# Minibinder design against a Planctomycetota carboxypeptidase regulatory-like domain-containing protein

Target sequence: MPACDWKLLTSILITLFAIGCDRDSEGPELAVVNGTIKYQGDPLENAMVLFLPDTPGDPSASATTDASGRYRLQSATSGNGAIVGRYRVTVTARGPDKVLPEGQSLSGLPGGNTEPGEPLIPSKYFLPDTSGLIGLVESGKNTIDFELTK

Starting binder sequence: SDEVEEIRKELDKIKQAQYFALDILDPARKSKDYKDKDFVDYLLDTFKKEKEYLKEARKVLEKNPDENKDLLELIDSLEESVKNLTKDFKELLQ

This is the structural model for those sequences.
């Protein structure tokens, strides 16, 4: 068995959107952030949630929603949660990828033989400047829900 | 195997993140994202982590290359895409 630290790589995989190893140190206080995302009243499954900090130098935090539309933030550098502060929030969600017929791969596309699925929510939610979504993270435990509209 | 299926799920997450990054580069978009250094830095750091993951995932999958042929081809495409995305986002700040 190669000594490639596969368990460590798996941890990196799970936190790819949060990016970072959490260390047990006297770092900035992390707040727990959970919530639910709905679109037009229905839970939004498998959506990517990004909290991009207003404070320069603070790490981002992210999550993917489950089947009930629930998410739990992971800091890019510090483990579960997010540093206290104000965040611009994005939500992205797409339907299943479109598989191209064999022999019709497009060079330079992610996946090669697939195209992105259709957006499941308005594309304004995909960018920090157009989403209109704000997360105010306070110390302790936060529940931050987003109700997305057409 | 469980390990290969975990890699498959993670490669799909990488693919979706790259689709998102491509939407930002759409020439028809006139947004302040070009001036948002923190957002661009977030994306560039994400691309760096994707490159690192893809390299390590390939090592695992190459242990059984015929069985994992589709995933290895997916890795090839994601590596090409993230290389182009990295270049394009760096140029966006100029």

All structures here were computed rather than measured, so every effect on binding is a prediction.

## The loop around target Pro110

In step 1, the binder substitution Leu22Met left the ranking essentially unchanged. Leu22, in helix 1, had packed against target Pro110. Methionine kept that contact and also reached target Leu109, with no evident benefit. The site appeared to accept either nonpolar side chain, and the starting design remained the parent.

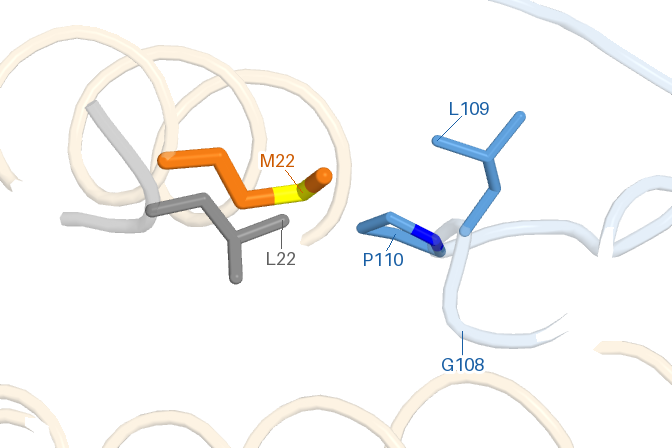
Leu22Met beside target Gly108, Leu109 and Pro110, with the old side chain in gray, the new one in orange and target residues in blue. In every panel, a dashed line is a polar contact in that particular model; only those that persist from model to model count as bonds in the text.

Step 2, Gln18Arg/Val60Ile/Ser81Met, weakened the modelled interaction. Binder Gln18 in helix 1 and Ser81 in helix 3 had both rested on target Pro110, while Val60 in helix 2 had met target Trp6. None of the replacements held a steady contact. The binder shifted, its Tyr19 and Leu22 left Pro110, and Tyr19 lost a hydrogen bond to target Thr114. Longer side chains may have crowded this loop, although no single substitution could be blamed.

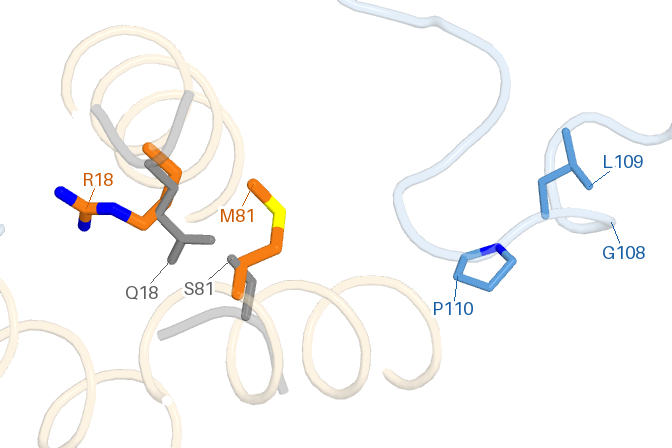
Ser81Met and Gln18Arg near target Gly108, Leu109 and Pro110.

## The target's strands and neighbouring loops

Tyr42Asn/Ser81Val, in step 3, ranked lower than the parent. Binder Tyr42, in helix 2, had covered target Leu50, Leu52 and Ser60, whereas asparagine only grazed Ser60 and Ala76. The new Val81 kept the contact with target Pro110 and added Gly108 and Leu109. Removing an aromatic ring from the target's leucines was the likelier cost, but the substitutions were not tested separately.

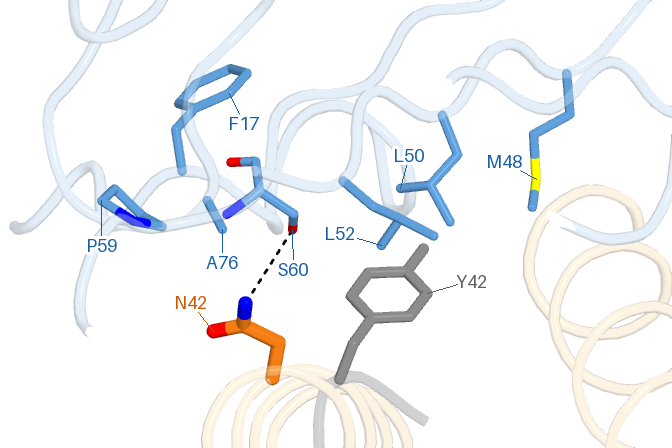
Tyr42Asn with target Phe17, Met48, Leu50, Leu52, Pro59, Ser60 and Ala76.

With Phe39Asp alone, in step 4, the modelled interaction became far weaker. Binder Phe39, one helical turn from Tyr42, had packed against target Leu52 and Pro128, and the variant could not be placed reliably on the target. Aspartate offers little nonpolar surface and is costly to strip of water, which probably made it a poor partner for this hydrophobic patch.

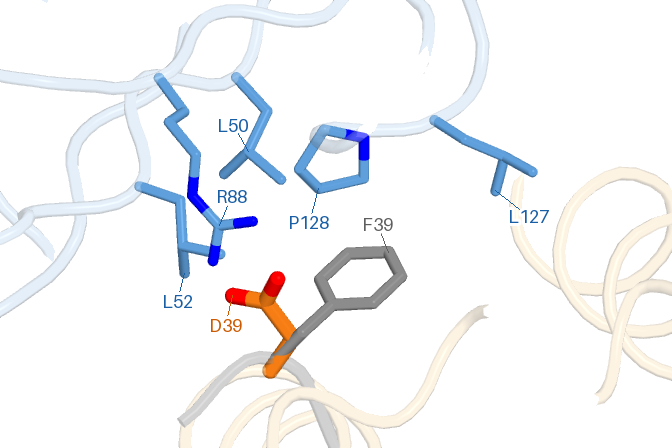
Phe39Asp, laid onto the parent's pose, with target Leu50, Leu52, Arg88, Leu127 and Pro128.

Step 5 introduced Phe20Asn/Leu43Phe/Leu74Phe, which ranked higher and became the parent. In helix 1, Phe20 had packed on target Thr92, while asparagine only brushed Thr92 and Met48. In helix 2, Phe43 made slight contact with target Leu50, where leucine had held none. In helix 3, Phe74 turned a glancing contact with target Gly111 into packing on both Pro110 and Gly111.

The binder also settled differently. Its Ile24 moved from target Leu127 to Thr92, its Pro27 reached target Ser123, and its Phe39 gained target Leu127. Hydrogen bonds from binder Gln16 to target Asp97 and from binder Tyr19 to target Thr114 were lost. The new packing may have outweighed those losses, but the gain belonged to the three substitutions as a group.

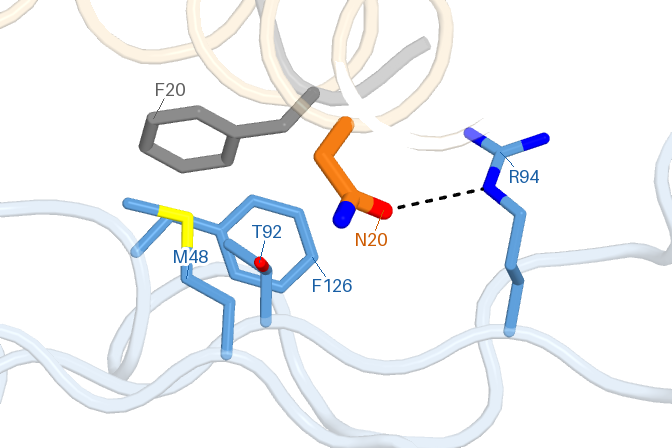
Phe20Asn with target Met48, Thr92, Arg94 and Phe126.

In step 6, Lys15Glu/Ala28Pro/Asp36Asn ranked far lower, and no dependable pose emerged. Binder Lys15, in helix 1, had hydrogen-bonded to the backbone of target Gly111 and Thr114 and to the Thr114 side chain. Ala28 had lightly touched target Leu127. Asp36, in the binder's loop, had formed a salt bridge with target Arg88 while lying near the like-charged Asp129. Glutamate cannot donate hydrogen bonds as lysine does, proline can disturb a helix, and asparagine lacks the charge for a salt bridge, so any of the three could have contributed.

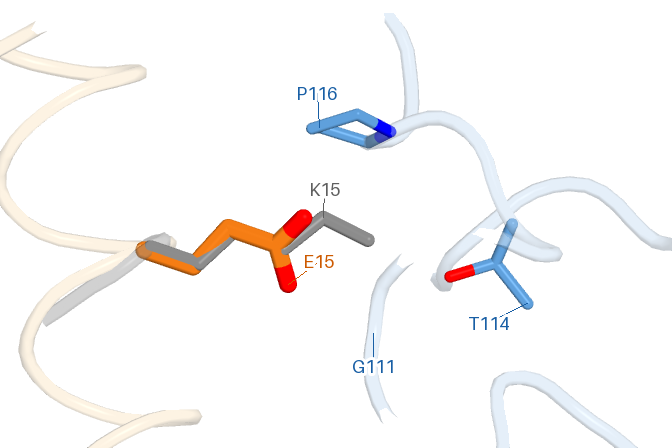
Lys15Glu, laid onto the parent's pose, with target Gly111, Thr114 and Pro116.

The modelled interaction also fell sharply with Asp23Ser/Phe39Val in step 7. Binder Asp23, in helix 1, had made a salt bridge with target Arg94 and packed on Phe126; serine offered only a hydrogen bond to Arg94. Phe39 had spanned target Leu50, Leu52, Leu127 and Pro128, but valine just skimmed Leu52, Arg88 and Pro128. As the pose shifted, binder Tyr19 gained contacts while Ile24 and Pro27 lost their hold on target Thr92 and Ser123. Together with step 4, this suggested that position 39 needed bulk as well as hydrophobicity, though Ser23 may have shared the cost.

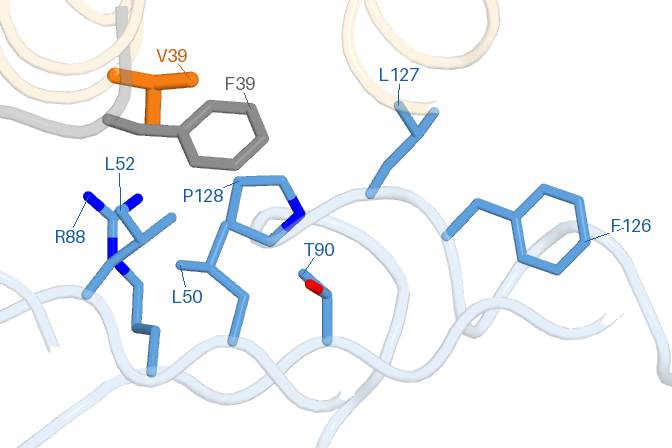
Phe39Val with target Leu50, Leu52, Arg88, Thr90, Phe126, Leu127 and Pro128.

## Along the binder's first two helices

Step 8, Tyr19Val/Glu50Asp/Leu71Tyr, ranked lower. In helix 1, valine still packed on target Arg94 and Pro116, as Tyr19 had. Shortening binder Glu50 in helix 2 removed its contact with target Ile12, and position 71 in helix 3 had no steady target contact before or after. The pose moved, but these small contact changes did not clearly explain the decline.

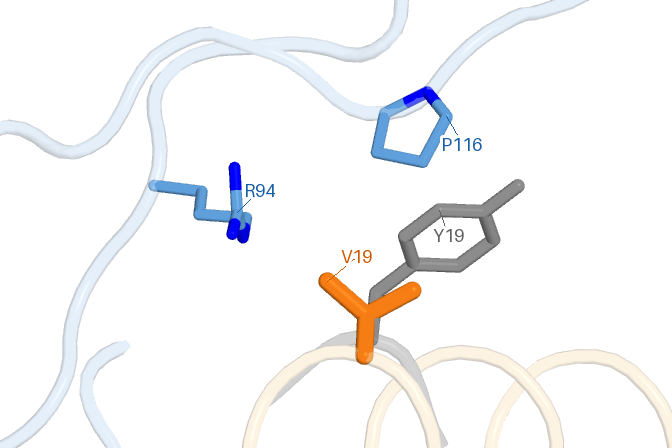
Tyr19Val beside target Arg94 and Pro116.

Thr46Val made no appreciable difference to the ranking in step 9. This helix 2 threonine had scarcely touched target Ile12, and the similarly shaped valine packed on target Leu16. A new hydrophobic contact near the target's N-terminus was evidently not enough, and the parent was kept.

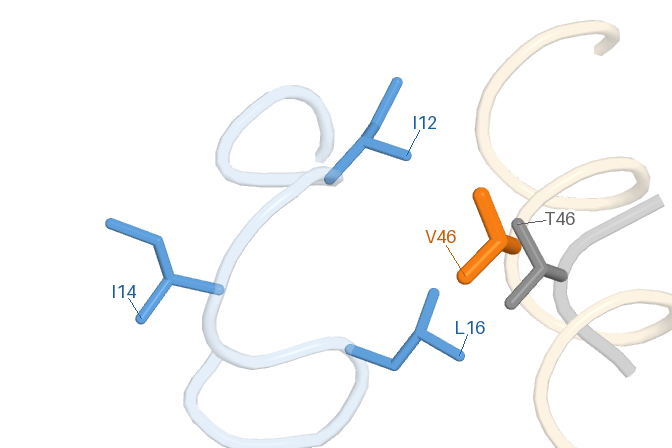
Thr46Val near target Ile12, Ile14 and Leu16.

In step 10, Lys15Tyr/Asp23Glu made the modelled interaction much weaker and left the binder's placement uncertain. The pair altered both the lysine that hydrogen-bonded to target Gly111 and Thr114 and the aspartate that paired with target Arg94. Glutamate preserved the charge with a longer reach, whereas tyrosine replaced a flexible cation with a bulky neutral ring. As in step 6, losing Lys15 was a plausible cause, but it was not isolated.

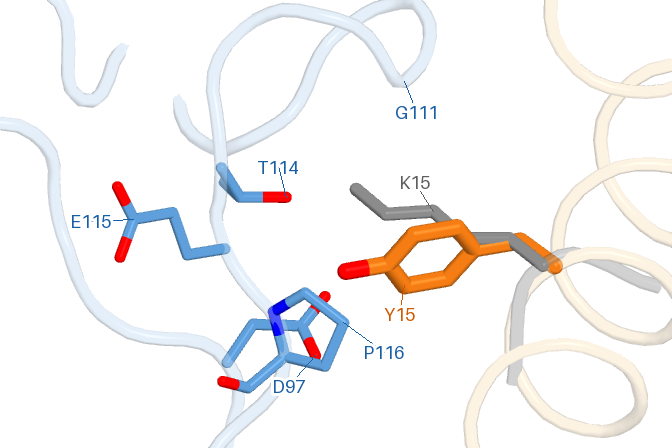
Lys15Tyr, laid onto the parent's pose, with target Asp97, Gly111, Thr114, Glu115 and Pro116.

The single substitution Pro27Ala, in step 11, ranked far higher and was carried forward. Binder Pro27, in helix 1, had packed on target Ser123, Phe126 and Leu127. Alanine kept only Phe126 and Leu127, and binder Tyr42 lost a contact with target Met48, so added contacts could not explain the gain. Alanine favors helices and restores the backbone amide hydrogen that proline lacks. It may therefore have steadied the helix while presenting a small nonpolar face to the target.

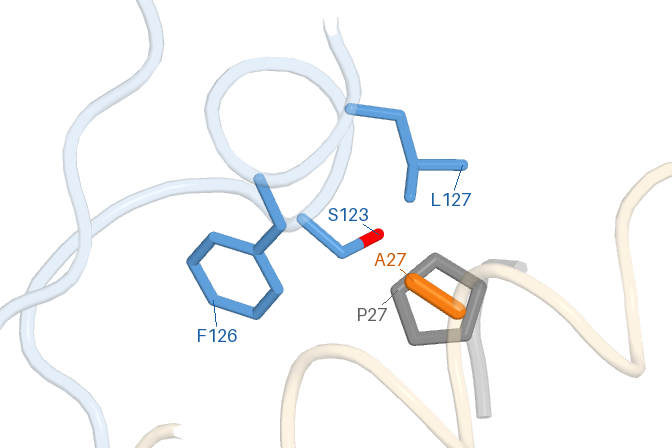
Pro27Ala against target Ser123, Phe126 and Leu127.

Against this new parent, Ala17Trp/Tyr34Trp/Glu50Lys weakened the modelled interaction in step 12. Binder Ala17, in helix 1, had touched target Leu13, while tryptophan met target Met48 instead. Trp34, in the binder's loop, packed on target Leu127 just as tyrosine had, and Lys50 lost the glutamate's contact with target Leu13. The pose shifted and binder Phe74 left target Pro110. The larger rings may have displaced the binder, though the charge reversal could also have mattered.

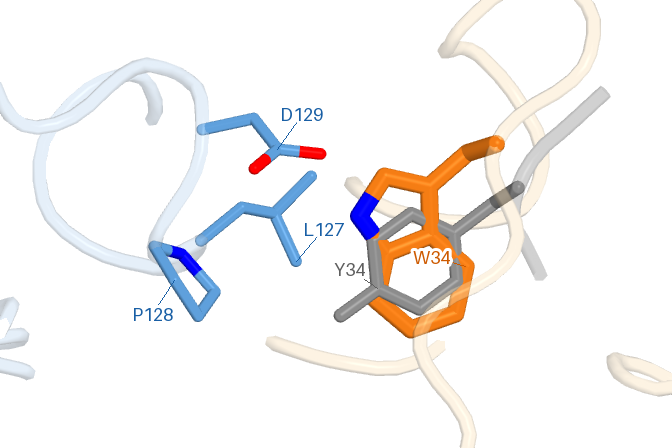
Tyr34Trp beside target Leu127, Pro128 and Asp129.

Step 13, Lys49Asp/Tyr53Phe/Phe74Leu, ranked level with the parent and was not adopted. In helix 2, Asp49 lost the lysine's faint contact with target Ala76, and the ring at position 53 moved from target Leu9 to Leu13. Restoring Leu74 removed that position's packing on target Pro110, while binder Phe39 gained target Thr90 in a shifted pose. Phe74 thus seemed dispensable in this background, unless the other changes compensated.

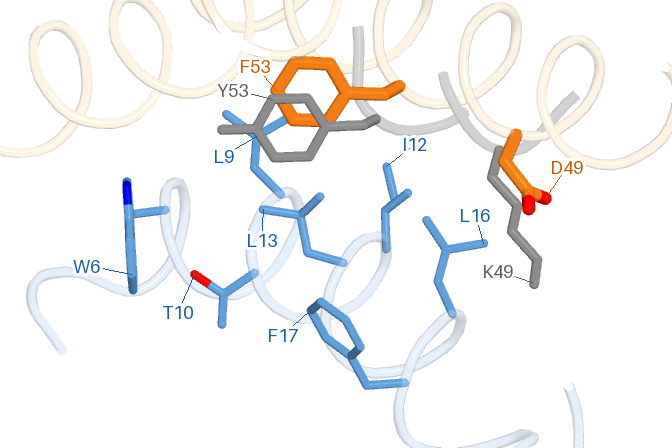
Tyr53Phe and Lys49Asp with target Trp6, Leu9, Thr10, Ile12, Leu13, Leu16 and Phe17.

Asp38Ala, in step 14, left the modelled interaction about as strong as before. Both side chains at this helix 2 position only grazed target Leu52, so the charge appeared to matter little. Elsewhere, binder Tyr19 and Ser77 gained contacts with target Pro110 and Gly111 respectively, while binder Tyr42 left target Ser60 and binder Phe74 left Pro110. The parent stayed in place.

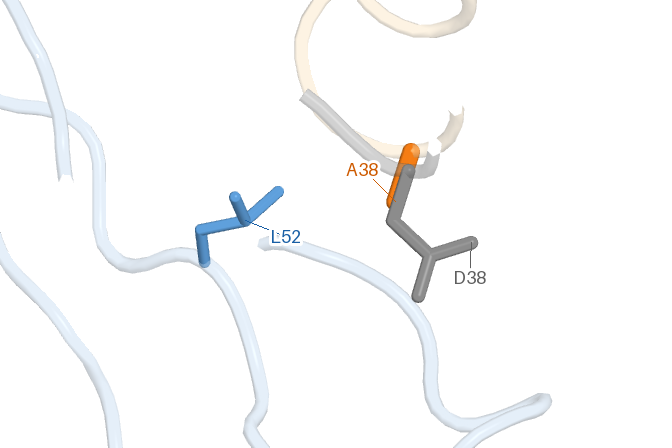
Asp38Ala next to target Leu52.

## The binder's loop and helix 1

In step 15, Asp36Tyr/Glu50Ser brought no clear change in rank. Tyrosine gave up the salt bridge with target Arg88 but hydrogen-bonded to it, packed on target Leu52, Arg88 and Pro128, and removed the like-charge pairing with target Asp129. Ser50 no longer reached target Leu13. In the shifted pose, binder Gln16 and Tyr19 gained contacts and Phe74 lost one. These exchanges may have balanced, suggesting that the salt bridge was replaceable. The parent was retained.

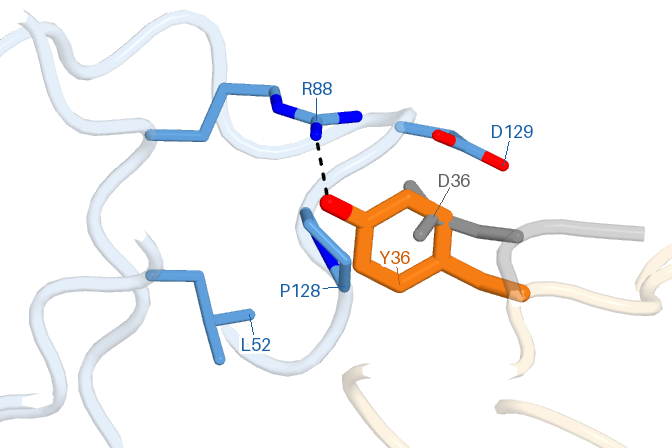
Asp36Tyr with target Leu52, Arg88, Pro128 and Asp129.

The ranking held steady again with Ile14Met in step 16, so the parent stood. Binder Ile14, in helix 1, had packed on target Leu13, and methionine made no lasting contact. Binder Tyr19 and Ser77 gained backbone hydrogen bonds to target Pro110 and Gly111 respectively, while binder Phe74 left Pro110. The contact with Leu13 appeared to contribute little.

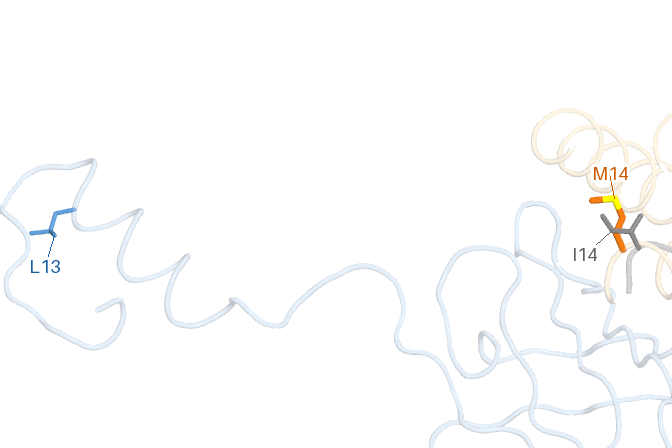
Ile14Met near target Leu13.

Step 17, Asp23Pro/Ser31Glu, strengthened the modelled interaction and was kept. Pro23 gave up the salt bridge with target Arg94 but still packed on Phe126. In the binder's loop, Glu31 packed on target Leu127, which serine had only brushed. The binder shifted so that its Gln16 hydrogen-bonded to Arg94, its Gln18 met target Pro110 and its Tyr19 met target Asp97, while its Phe74 left Pro110. Neither substitution could be credited alone. However, the gain showed that the salt bridge was not essential here, which pointed toward Phe39 and Lys15 as the more important losses in steps 7 and 10.

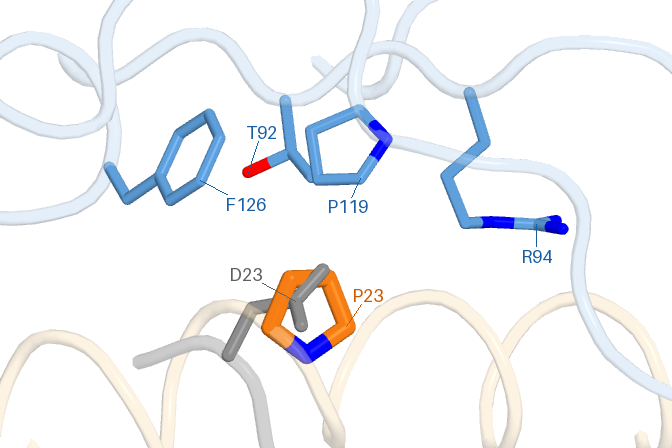
Asp23Pro with target Thr92, Arg94, Pro119 and Phe126.

## What the target asks of a binder

The best design overall combined Phe20Asn/Leu43Phe/Leu74Phe, Pro27Ala and Asp23Pro/Ser31Glu. It ranked far higher than the starting binder, and its interface was predicted with confidence.

Final binder sequence: SDEVEEIRKELDKIKQAQYNALPILDAARKEKDYKDKDFVDYFLDTFKKEKEYLKEARKVLEKNPDENKDLLEFIDSLEESVKNLTKDFKELLQ

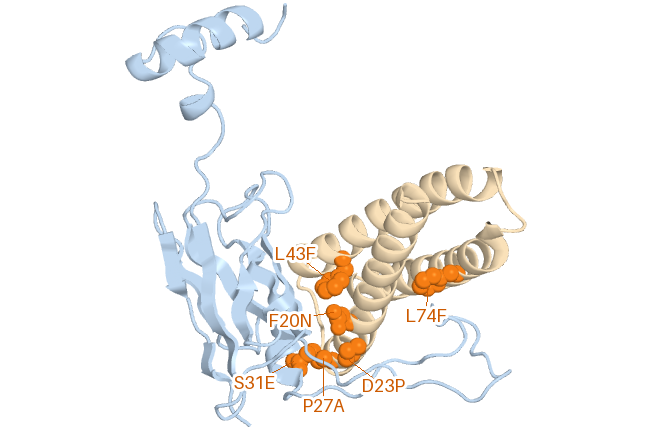
The final complex, with the target in pale blue, the binder in pale orange and the side chains that differ from the start as orange spheres.

The predictions favored a large hydrophobic ring at binder position 39, covering target Leu50, Leu52, Leu127 and Pro128, with binder Tyr42 and Phe43 extending the packing to target Met48. Against target Phe126 and Leu127, they favored a small, helix-forming alanine at position 27, the clearest gain from a single substitution. Binder Pro23, Glu31 and Tyr34 lined the same patch.

The polar part of the modelled interface rested on helix 1. Binder Lys15 paired with target Asp97 and hydrogen-bonded to Thr114, while binder Gln16 and Asn20 hydrogen-bonded to target Arg94. Binder Tyr19 combined ring packing with hydrogen bonds to target Pro110 and Thr114. Binder Gln18, Ser77, Leu78 and Ser81 completed the packing around Pro110.

The predictions argued most directly against aspartate at binder position 39 and proline at 27. Less certainly, because other substitutions came with them, they disfavored replacing Lys15, shrinking Tyr19, Phe39 or Tyr42, and enlarging Gln18 or Ser81. Contacts with the target's N-terminal stretch and salt bridges from binder positions 23 and 36 appeared less important than a well-covered hydrophobic patch and a well-seated first helix.